The binder covers a largely nonpolar surface on an XRE family transcriptional regulator from Dyadobacter. Phenylalanines and aliphatic side chains from the target's helices form the patch, with a polar loop running along one edge.

Target sequence: MGLAIWGFQKAAKFVKSLKNKHTMTDFGSNFRKLREWAGLSQEALGASLNVSASVINRIENNKRRLDIQILQNLANALQLDVALVVAVMFKGKSALPKQRAEKALPVPA

Starting binder, a 72-residue minibinder: MEVTQKELKKMIKKAKRFMDKVIKGKKISEEQKNEAWFHLTVLEYIGFKNPEFKESYKTAKELKKELDKYLN

Structure prediction before any mutation:
């Protein structure tokens, strides 16, 4: 229950910023940065999300949109809070911890 | 954290008005489409995880149907 509230808080804060309408976000690039920060190839992340590497590539090239299932699965696969994943999607690398955290890199897939 | 139902409704209304402009009225770039889509996905997620906010879920799904008409 508490985890959903802080995830909700992050999304609500971002929705408030929509009234400013200052920047267009490259979600594909930010998705790629998250994957690279986690040390995963497109193939490895795809396996973790039960999609092909081609699907990952299409997301990163803005040819496929994220849905709530992929968002949830991405957070689960990387063992990250959904709020952090959302922040990365909107802000890019600046929202991430500096370096890979070993626990954020689930190698034994 | 204390996001009230009333405050969330205000945010959804503002997002909806912005998305309506993006979806219905103008040439939109792939970046604008992706941004609109992801905002709606976040709202949908909130409603999905929190049944007391099902208005957010319902609104997000409706707007994504509208946006989908402009996606290929």
């Amino acid at each position: 229950m508490g985890l959903a509230i802080w995830g909700f808080q992050k999304a609500a804060k971002f929705v408030k910023s929509l009234k400013n309408k200052h920047t267009m976000t490259d979600f594909g690039s930010n998705f790629r940065k998250l994957r690279e920060w986690a040390g995963l190839s497109q193939e490895a992340l795809g396996a973790s999300l039960n999609v092909s590497a081609s699907v990952i590539n299409r997301i990163e090239n803005n040819k496929r949109r994220l849905d709530i299932q992929i968002l949830q699965n991405l957070a689960n696969a990387l063992q990250l809070d959904v709020a952090l994943v959302v922040a990365v999607m909107f802000k890019g690398k600046s929202a991430l911890p500096k370096q890979r955290a070993e626990k954020a890199l689930p190698v034994p897939a | 954290m204390e996001v009230t139902q009333k405050e969330l409704k205000k945010m959804i209304k503002k997002a909806k008005r912005f998305m309506d402009k993006v979806i219905k009225g103008k040439k939109i770039s792939e970046e604008q489409k992706n941004e609109a889509w992801f905002h709606l996905t976040v709202l949908e997620y909130i409603g999905f995880k929190n049944p007391e906010f099902k208005e957010s879920y319902k609104t997000a799904k409706e707007l994504k149907k509208e946006l989908d008409k402009y996606l290929n």

The binder's second helix does most of the touching, lying across the target's Phe27, Ile68, Val86 and Phe90 and the loop from Arg65 to Asp67. All structures and binding changes here are computed by structure prediction, and none is measured. Each trial mutates the parent sequence, the best design so far. Mutated residues are always the binder's, and the partners they touch are the target's.

## Trial 1: positions 15 and 35

Alanine 15 goes to valine and glutamate 35 to aspartate. Ala15, in the first helix, has no steady partner, while Glu35, in the second, hydrogen-bonds to the Thr25 backbone and rests on Phe27. The result is predicted to be a looser binder than the parent sequence. It has no reliable pose, so I can only suggest that the shorter aspartate reaches its partners poorly.

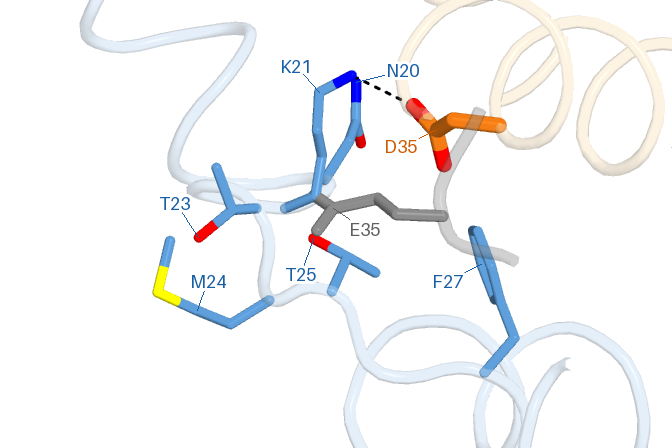
Glutamate 35 to aspartate near the target's Thr25 and Phe27, with the old side chain gray, the new one orange and target residues blue. Throughout, dashed lines are the polar contacts of just the one model drawn; the text follows the consensus of the predictions, so the two can differ.

## Trial 2: positions 33 and 37

Lysine 33 goes to glutamine and tryptophan 37 to leucine, both in the second helix. Lys33 makes no regular contact, but Trp37 lies against Arg65 and hydrogen-bonds to the Leu66 backbone. The pair makes predicted binding much weaker. The binder cannot be placed with confidence, perhaps because leucine has neither the indole's broad face nor its NH donor.

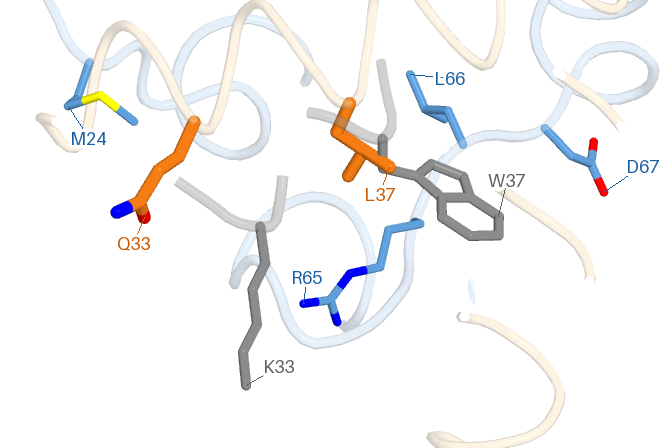
Tryptophan 37 to leucine and lysine 33 to glutamine, overlaid on the earlier pose with the target's Met24, Arg65, Leu66 and Asp67.

## Trial 3: positions 37 and 53

Tryptophan 37, on the target's Arg65 and Leu66, goes to tyrosine, and phenylalanine 53, a loop residue without a steady partner, goes to valine. Relative to the parent sequence, this variant is predicted to bind worse. Its pose is uncertain. Tyrosine puts its donor in a different place, though losing Phe53 could also unsettle the binder's fold.

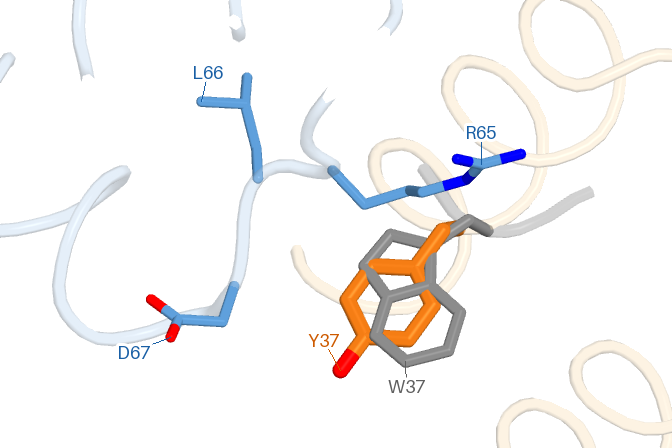
Tryptophan 37 to tyrosine, overlaid on the earlier pose beside the target's Arg65, Leu66 and Asp67.

## Trial 4: positions 31 and 57

Glutamate 31 goes to alanine and tyrosine 57 to glutamate. Glu31, early in the second helix, only grazes Met24 and Thr25, and Tyr57, in the third, has no lasting contact. Predicted affinity rises, and this becomes the parent sequence.

Ala31 settles against Met24, while Glu57 finds no partner. The target's Asp67 gains a hydrogen bond from the binder's Trp37 and a salt bridge with its Lys64. A small, uncharged residue at 31 may let the helix seat better, but the two mutations cannot be separated.

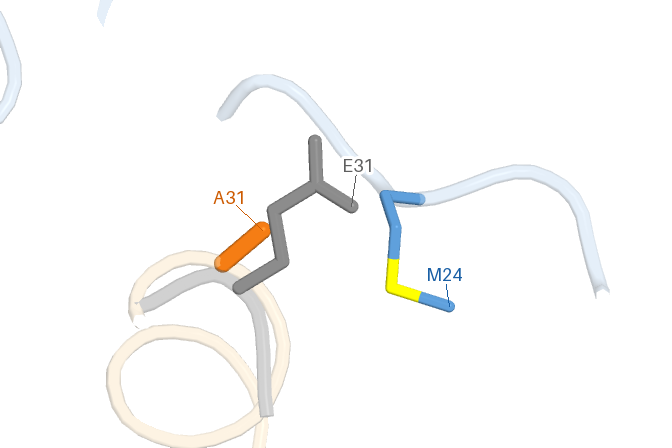
Glutamate 31 to alanine beside the target's Met24, with the old binder overlaid on the new pose.

## Trial 5: positions 10 and 18

Lysine 10 goes to glutamate and phenylalanine 18 to tyrosine, both in the first helix. Only Phe18 has a steady partner, Leu18. The modelled binder is about as tight as the parent sequence, which stays. Tyr18 leans on Val15 instead, Glu10 remains free, and the binder's His39 picks up Phe14. One nonpolar contact seems simply to replace another.

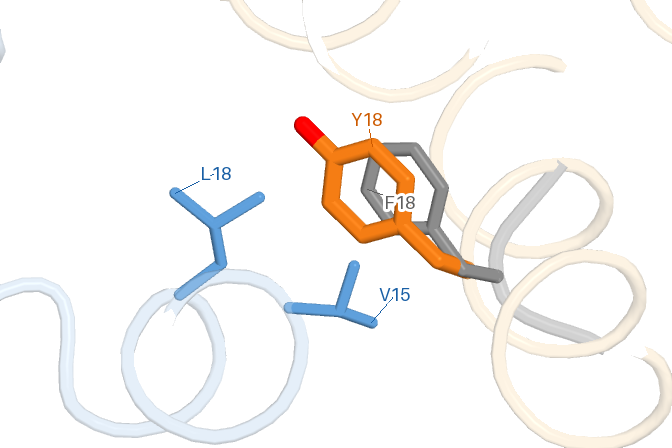
Phenylalanine 18 to tyrosine near the target's Val15 and Leu18, with the old binder overlaid on the new pose.

## Trial 6: positions 18 and 64

Phenylalanine 18, resting on Leu18, goes to methionine, and lysine 64, which pairs with Asp67 from the third helix, goes to threonine. Together they weaken predicted binding. Met18 scarcely reaches Leu18, and Thr64 only brushes Arg65. The pose moves, and the binder's Trp37 loses its bond to Asp67. Removing the charge partner of Asp67 is a plausible cause, as is losing the ring at 18.

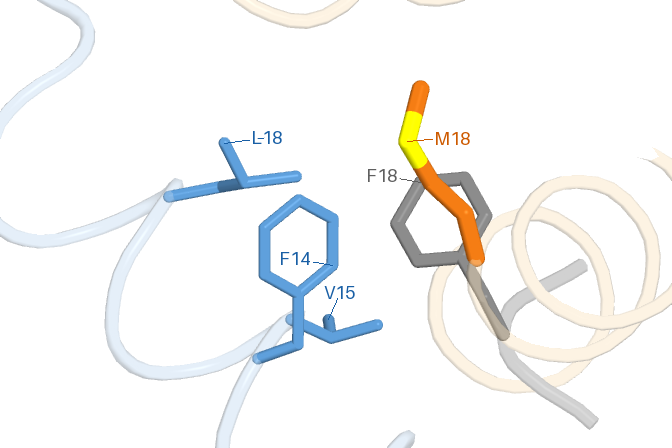
Phenylalanine 18 to methionine among the target's Phe14, Val15 and Leu18.

## Trial 7: positions 44 and 48

Glutamate 44 goes to tryptophan and phenylalanine 48 to methionine. Both lie against Ile68, late in the second helix. Compared with the parent sequence, the variant is expected to bind far worse. No trustworthy pose emerges. Either change may spoil the fit around Ile68, so a greasy partner does not necessarily invite a greasier side chain.

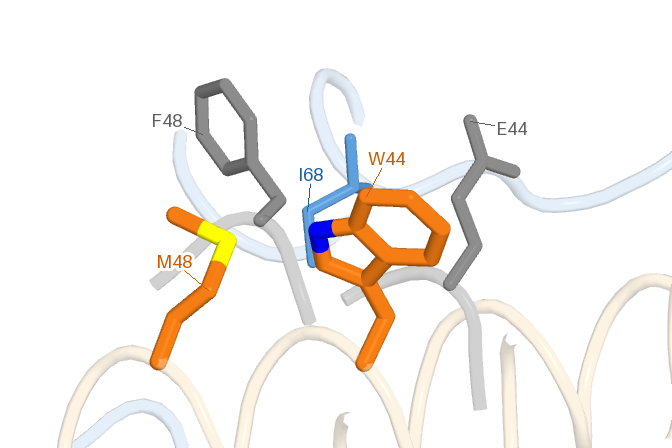
Glutamate 44 to tryptophan and phenylalanine 48 to methionine around the target's Ile68.

## Trial 8: positions 35 and 71

Glutamate 35, now resting on Phe27, goes to leucine, and leucine 71, against Arg65 from the third helix, goes to methionine. Predicted affinity climbs sharply, and both mutations enter the parent sequence.

Leu35 touches Phe27 and Phe90, while Met71 keeps Arg65. The binder shifts, bringing its Met1 onto Ala83 and its Ala31 onto Asn62, and giving up contacts with Met24 and Phe8. My inference is that leucine suits this aromatic patch better than a carboxylate, which is costly to bury.

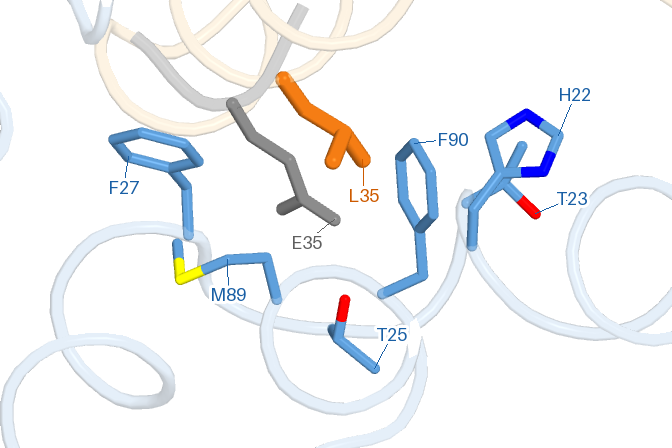
Glutamate 35 to leucine near the target's Phe27, Met89 and Phe90, with the old binder overlaid on the new pose.

## Trial 9: positions 71 and 72

Methionine 71 goes back to leucine and asparagine 72 to threonine. Met71 lies on Arg65, and the terminal Asn72 makes a backbone hydrogen bond with it. The result is a tighter predicted binder and becomes the parent sequence. Leu71 holds Arg65, but Thr72 hardly touches it, so the contacts do not explain the gain. Methionine appears dispensable, which points to Leu35 in the previous trial.

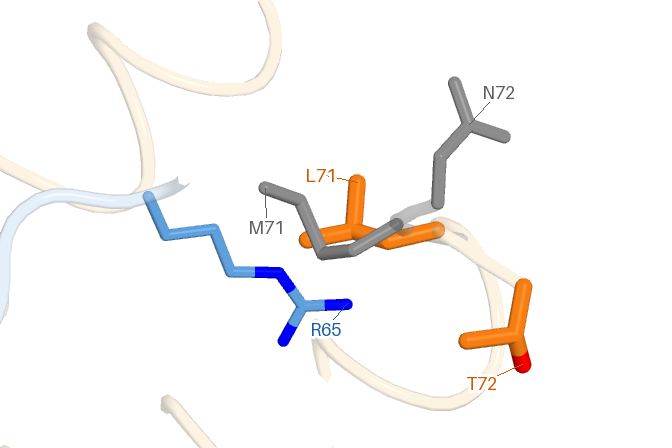
Methionine 71 to leucine and asparagine 72 to threonine beside the target's Arg65.

## Trial 10: positions 38 and 44

Phenylalanine 38 goes to glutamine and glutamate 44 to leucine. Phe38, midway along the second helix, sits among the target's Phe27, Leu66, Leu71, Val86, Met89 and Phe90, while Glu44 flanks Ile68. These mutations make computed binding far weaker. There is no dependable pose. An amide should be a poor filling for that hydrophobic pocket, although Leu44 may contribute.

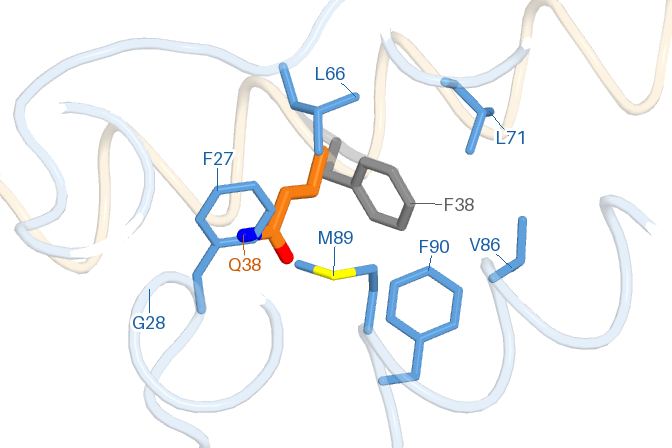
Phenylalanine 38 to glutamine, overlaid on the earlier pose among the target's Phe27, Leu66, Val86, Met89 and Phe90.

## Trial 11: positions 30 and 31

Glutamate 30 goes to lysine and alanine 31 to aspartate, where both touch Asn62. Against the parent sequence, the prediction is for much worse binding. Lys30 barely reaches Asn62 and Asp31 has no steady partner. As the pose moves, the binder's Asn34 loses its hydrogen bond to the Arg64 backbone, and its Trp37 the one to Asp67. Like glutamate earlier, an acid at 31 may hinder close seating, though Lys30 could share the blame.

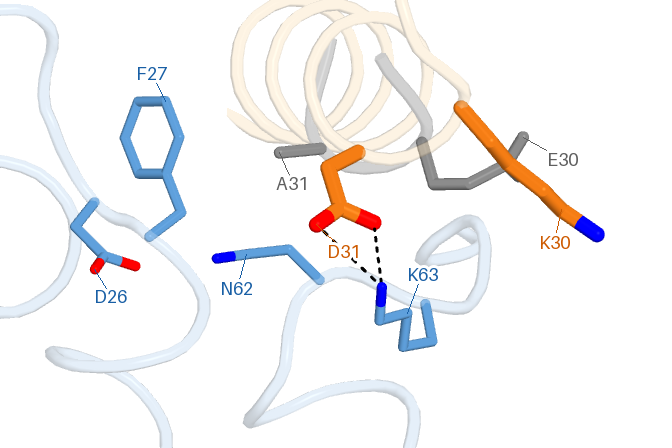
Alanine 31 to aspartate and glutamate 30 to lysine near the target's Asp26, Phe27, Asn62 and Lys63.

## Trial 12: positions 37 and 44

Tryptophan 37 goes to tyrosine and glutamate 44 to isoleucine. Trp37 now covers Arg65 and hydrogen-bonds to Asp67, while Glu44 touches Ile68. Predicted affinity falls steeply, with no credible pose. Tyrosine may miss the indole's geometry, or position 44 may need to stay polar.

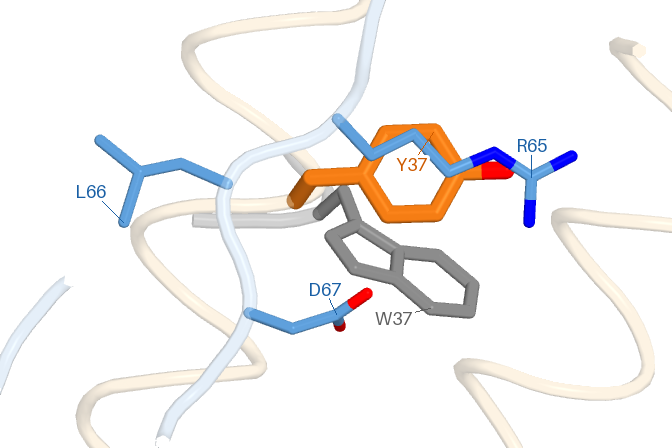
Tryptophan 37 to tyrosine, overlaid on the earlier pose at the target's Arg65, Leu66 and Asp67.

## Trial 13: positions 35 and 71

Leucine 35, on Phe90, goes to phenylalanine, and leucine 71, on Arg65, goes to tryptophan. The modelled binder is much looser than the parent sequence. Phe35 reaches His22, Phe27 and Phe90, and Trp71 keeps Arg65, but the binder shifts and loses its hold on Ala83 and the Arg64 backbone. Extra bulk at either position probably displaces it.

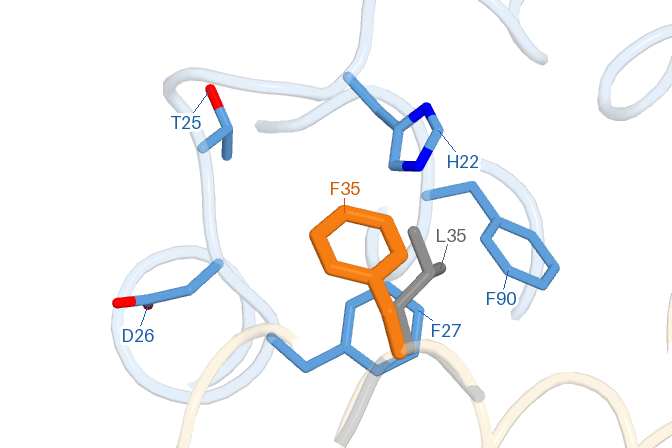
Leucine 35 to phenylalanine near the target's His22, Phe27 and Phe90, with the old binder overlaid on the new pose.

## Trial 14: positions 37 and 64

Tryptophan 37 goes to tyrosine and lysine 64 to leucine. They engage Asp67 through a hydrogen bond and a salt bridge, respectively. The combination greatly weakens predicted binding. The pose is unresolved, but leucine cannot pair with a carboxylate, and tyrosine at 37 has now fared poorly alongside three different mutations, suggesting the indole matters.

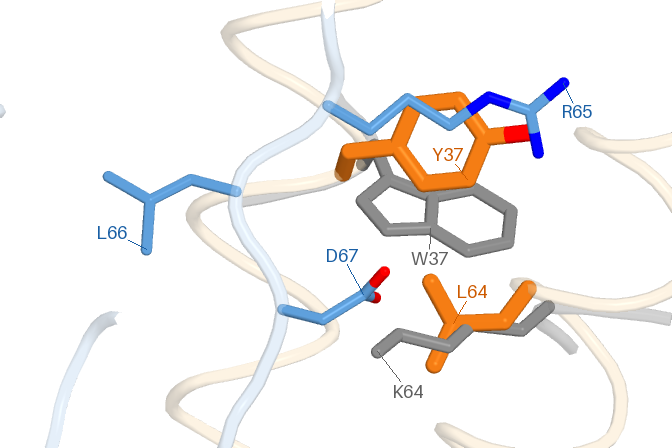
Tryptophan 37 to tyrosine and lysine 64 to leucine, overlaid on the earlier pose near the target's Arg65, Leu66 and Asp67.

## Trial 15: positions 17 and 41

Arginine 17 goes to lysine and threonine 41 to valine. Arg17, in the first helix, has no steady partner. Thr41, in the second, hydrogen-bonds to the Leu66 backbone and touches Asp67 and Ile68. Relative to the parent sequence, the variant is predicted to bind far worse.

Lys17 stays free, and Val41 keeps the packing but lacks the hydrogen bond. The pose shifts and the salt bridge to Asp67 breaks. Valine is nearly threonine's shape, so the missing hydroxyl is the likeliest cause.

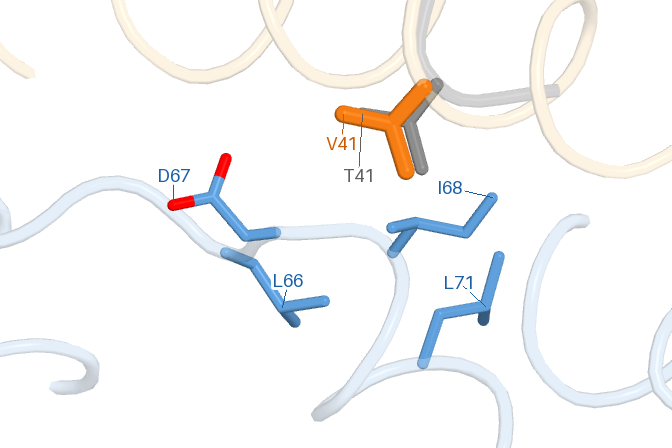
Threonine 41 to valine beside the target's Leu66, Asp67 and Ile68, with the old binder overlaid on the new pose.

## Trial 16: positions 35 and 39

Leucine 35 goes to isoleucine and histidine 39 to isoleucine, both starting against Phe90. Predicted affinity drops heavily. Ile35 turns to Leu18, Thr25 and Phe27, while Ile39 touches Ala11, Val15 and Phe90. The binder moves, and its Asn34 loses the backbone hydrogen bonds to Asn62 and Arg64. The beta-branched side chains may draw the helix away from that loop.

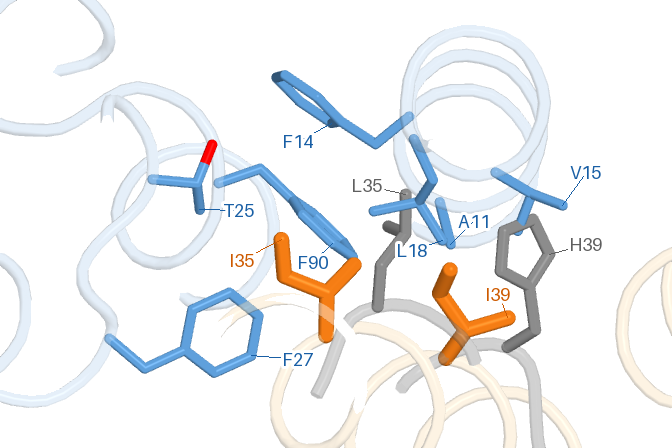
Leucine 35 and histidine 39 to isoleucine near the target's Val15, Leu18, Phe27 and Phe90, with the old binder overlaid on the new pose.

## What the target wants

The best design comes from trial 9, carrying Ala31, Leu35, Glu57 and Thr72. It has a confidently modelled interface and is predicted to bind far better than the start.

Final binder: MEVTQKELKKMIKKAKRFMDKVIKGKKISEAQKNLAWFHLTVLEYIGFKNPEFKESEKTAKELKKELDKYLT

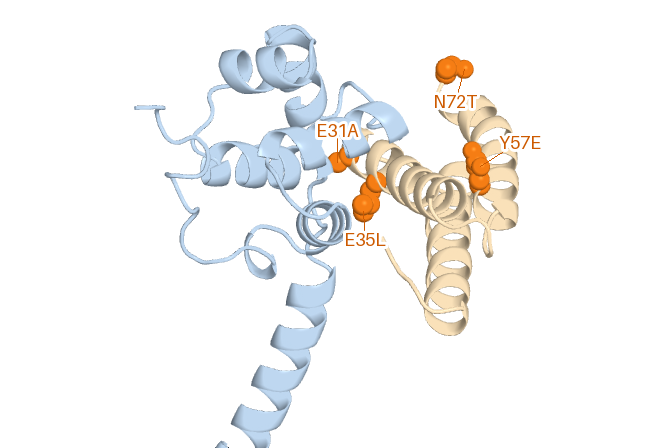
The final complex, with the target pale blue, the binder pale orange and side chains that differ from the start as orange spheres.

The predictions favor one helix that fills the nonpolar patch while hydrogen-bonding to the neighboring loop. For the patch, they favor the binder's Phe38 in the central pocket and a moderately sized leucine at 35 against the target's Phe90. The binder's Val42, Tyr45 and Phe48 extend that cover over the target's Val86 and Ile68, though Val42 and Tyr45 go untested.

Along the loop, the binder's Asn34 and Thr41 bond to the target's backbone, its Trp37 and Lys64 hold the target's Asp67, and its Asp68 pairs with the target's Arg65. A small, neutral residue seems to suit binder position 31.

Since mutations always come in pairs, each assignment is an inference. Still, the predictions argue against acids at binder positions 31 and 35, bulkier or beta-branched residues at 35, a polar residue at 38, hydrophobic replacements at 44, and giving up the indole at 37, the hydroxyl at 41 or the positive charge at 64. Added nonpolar contact does not appear to repay a lost grip on the loop.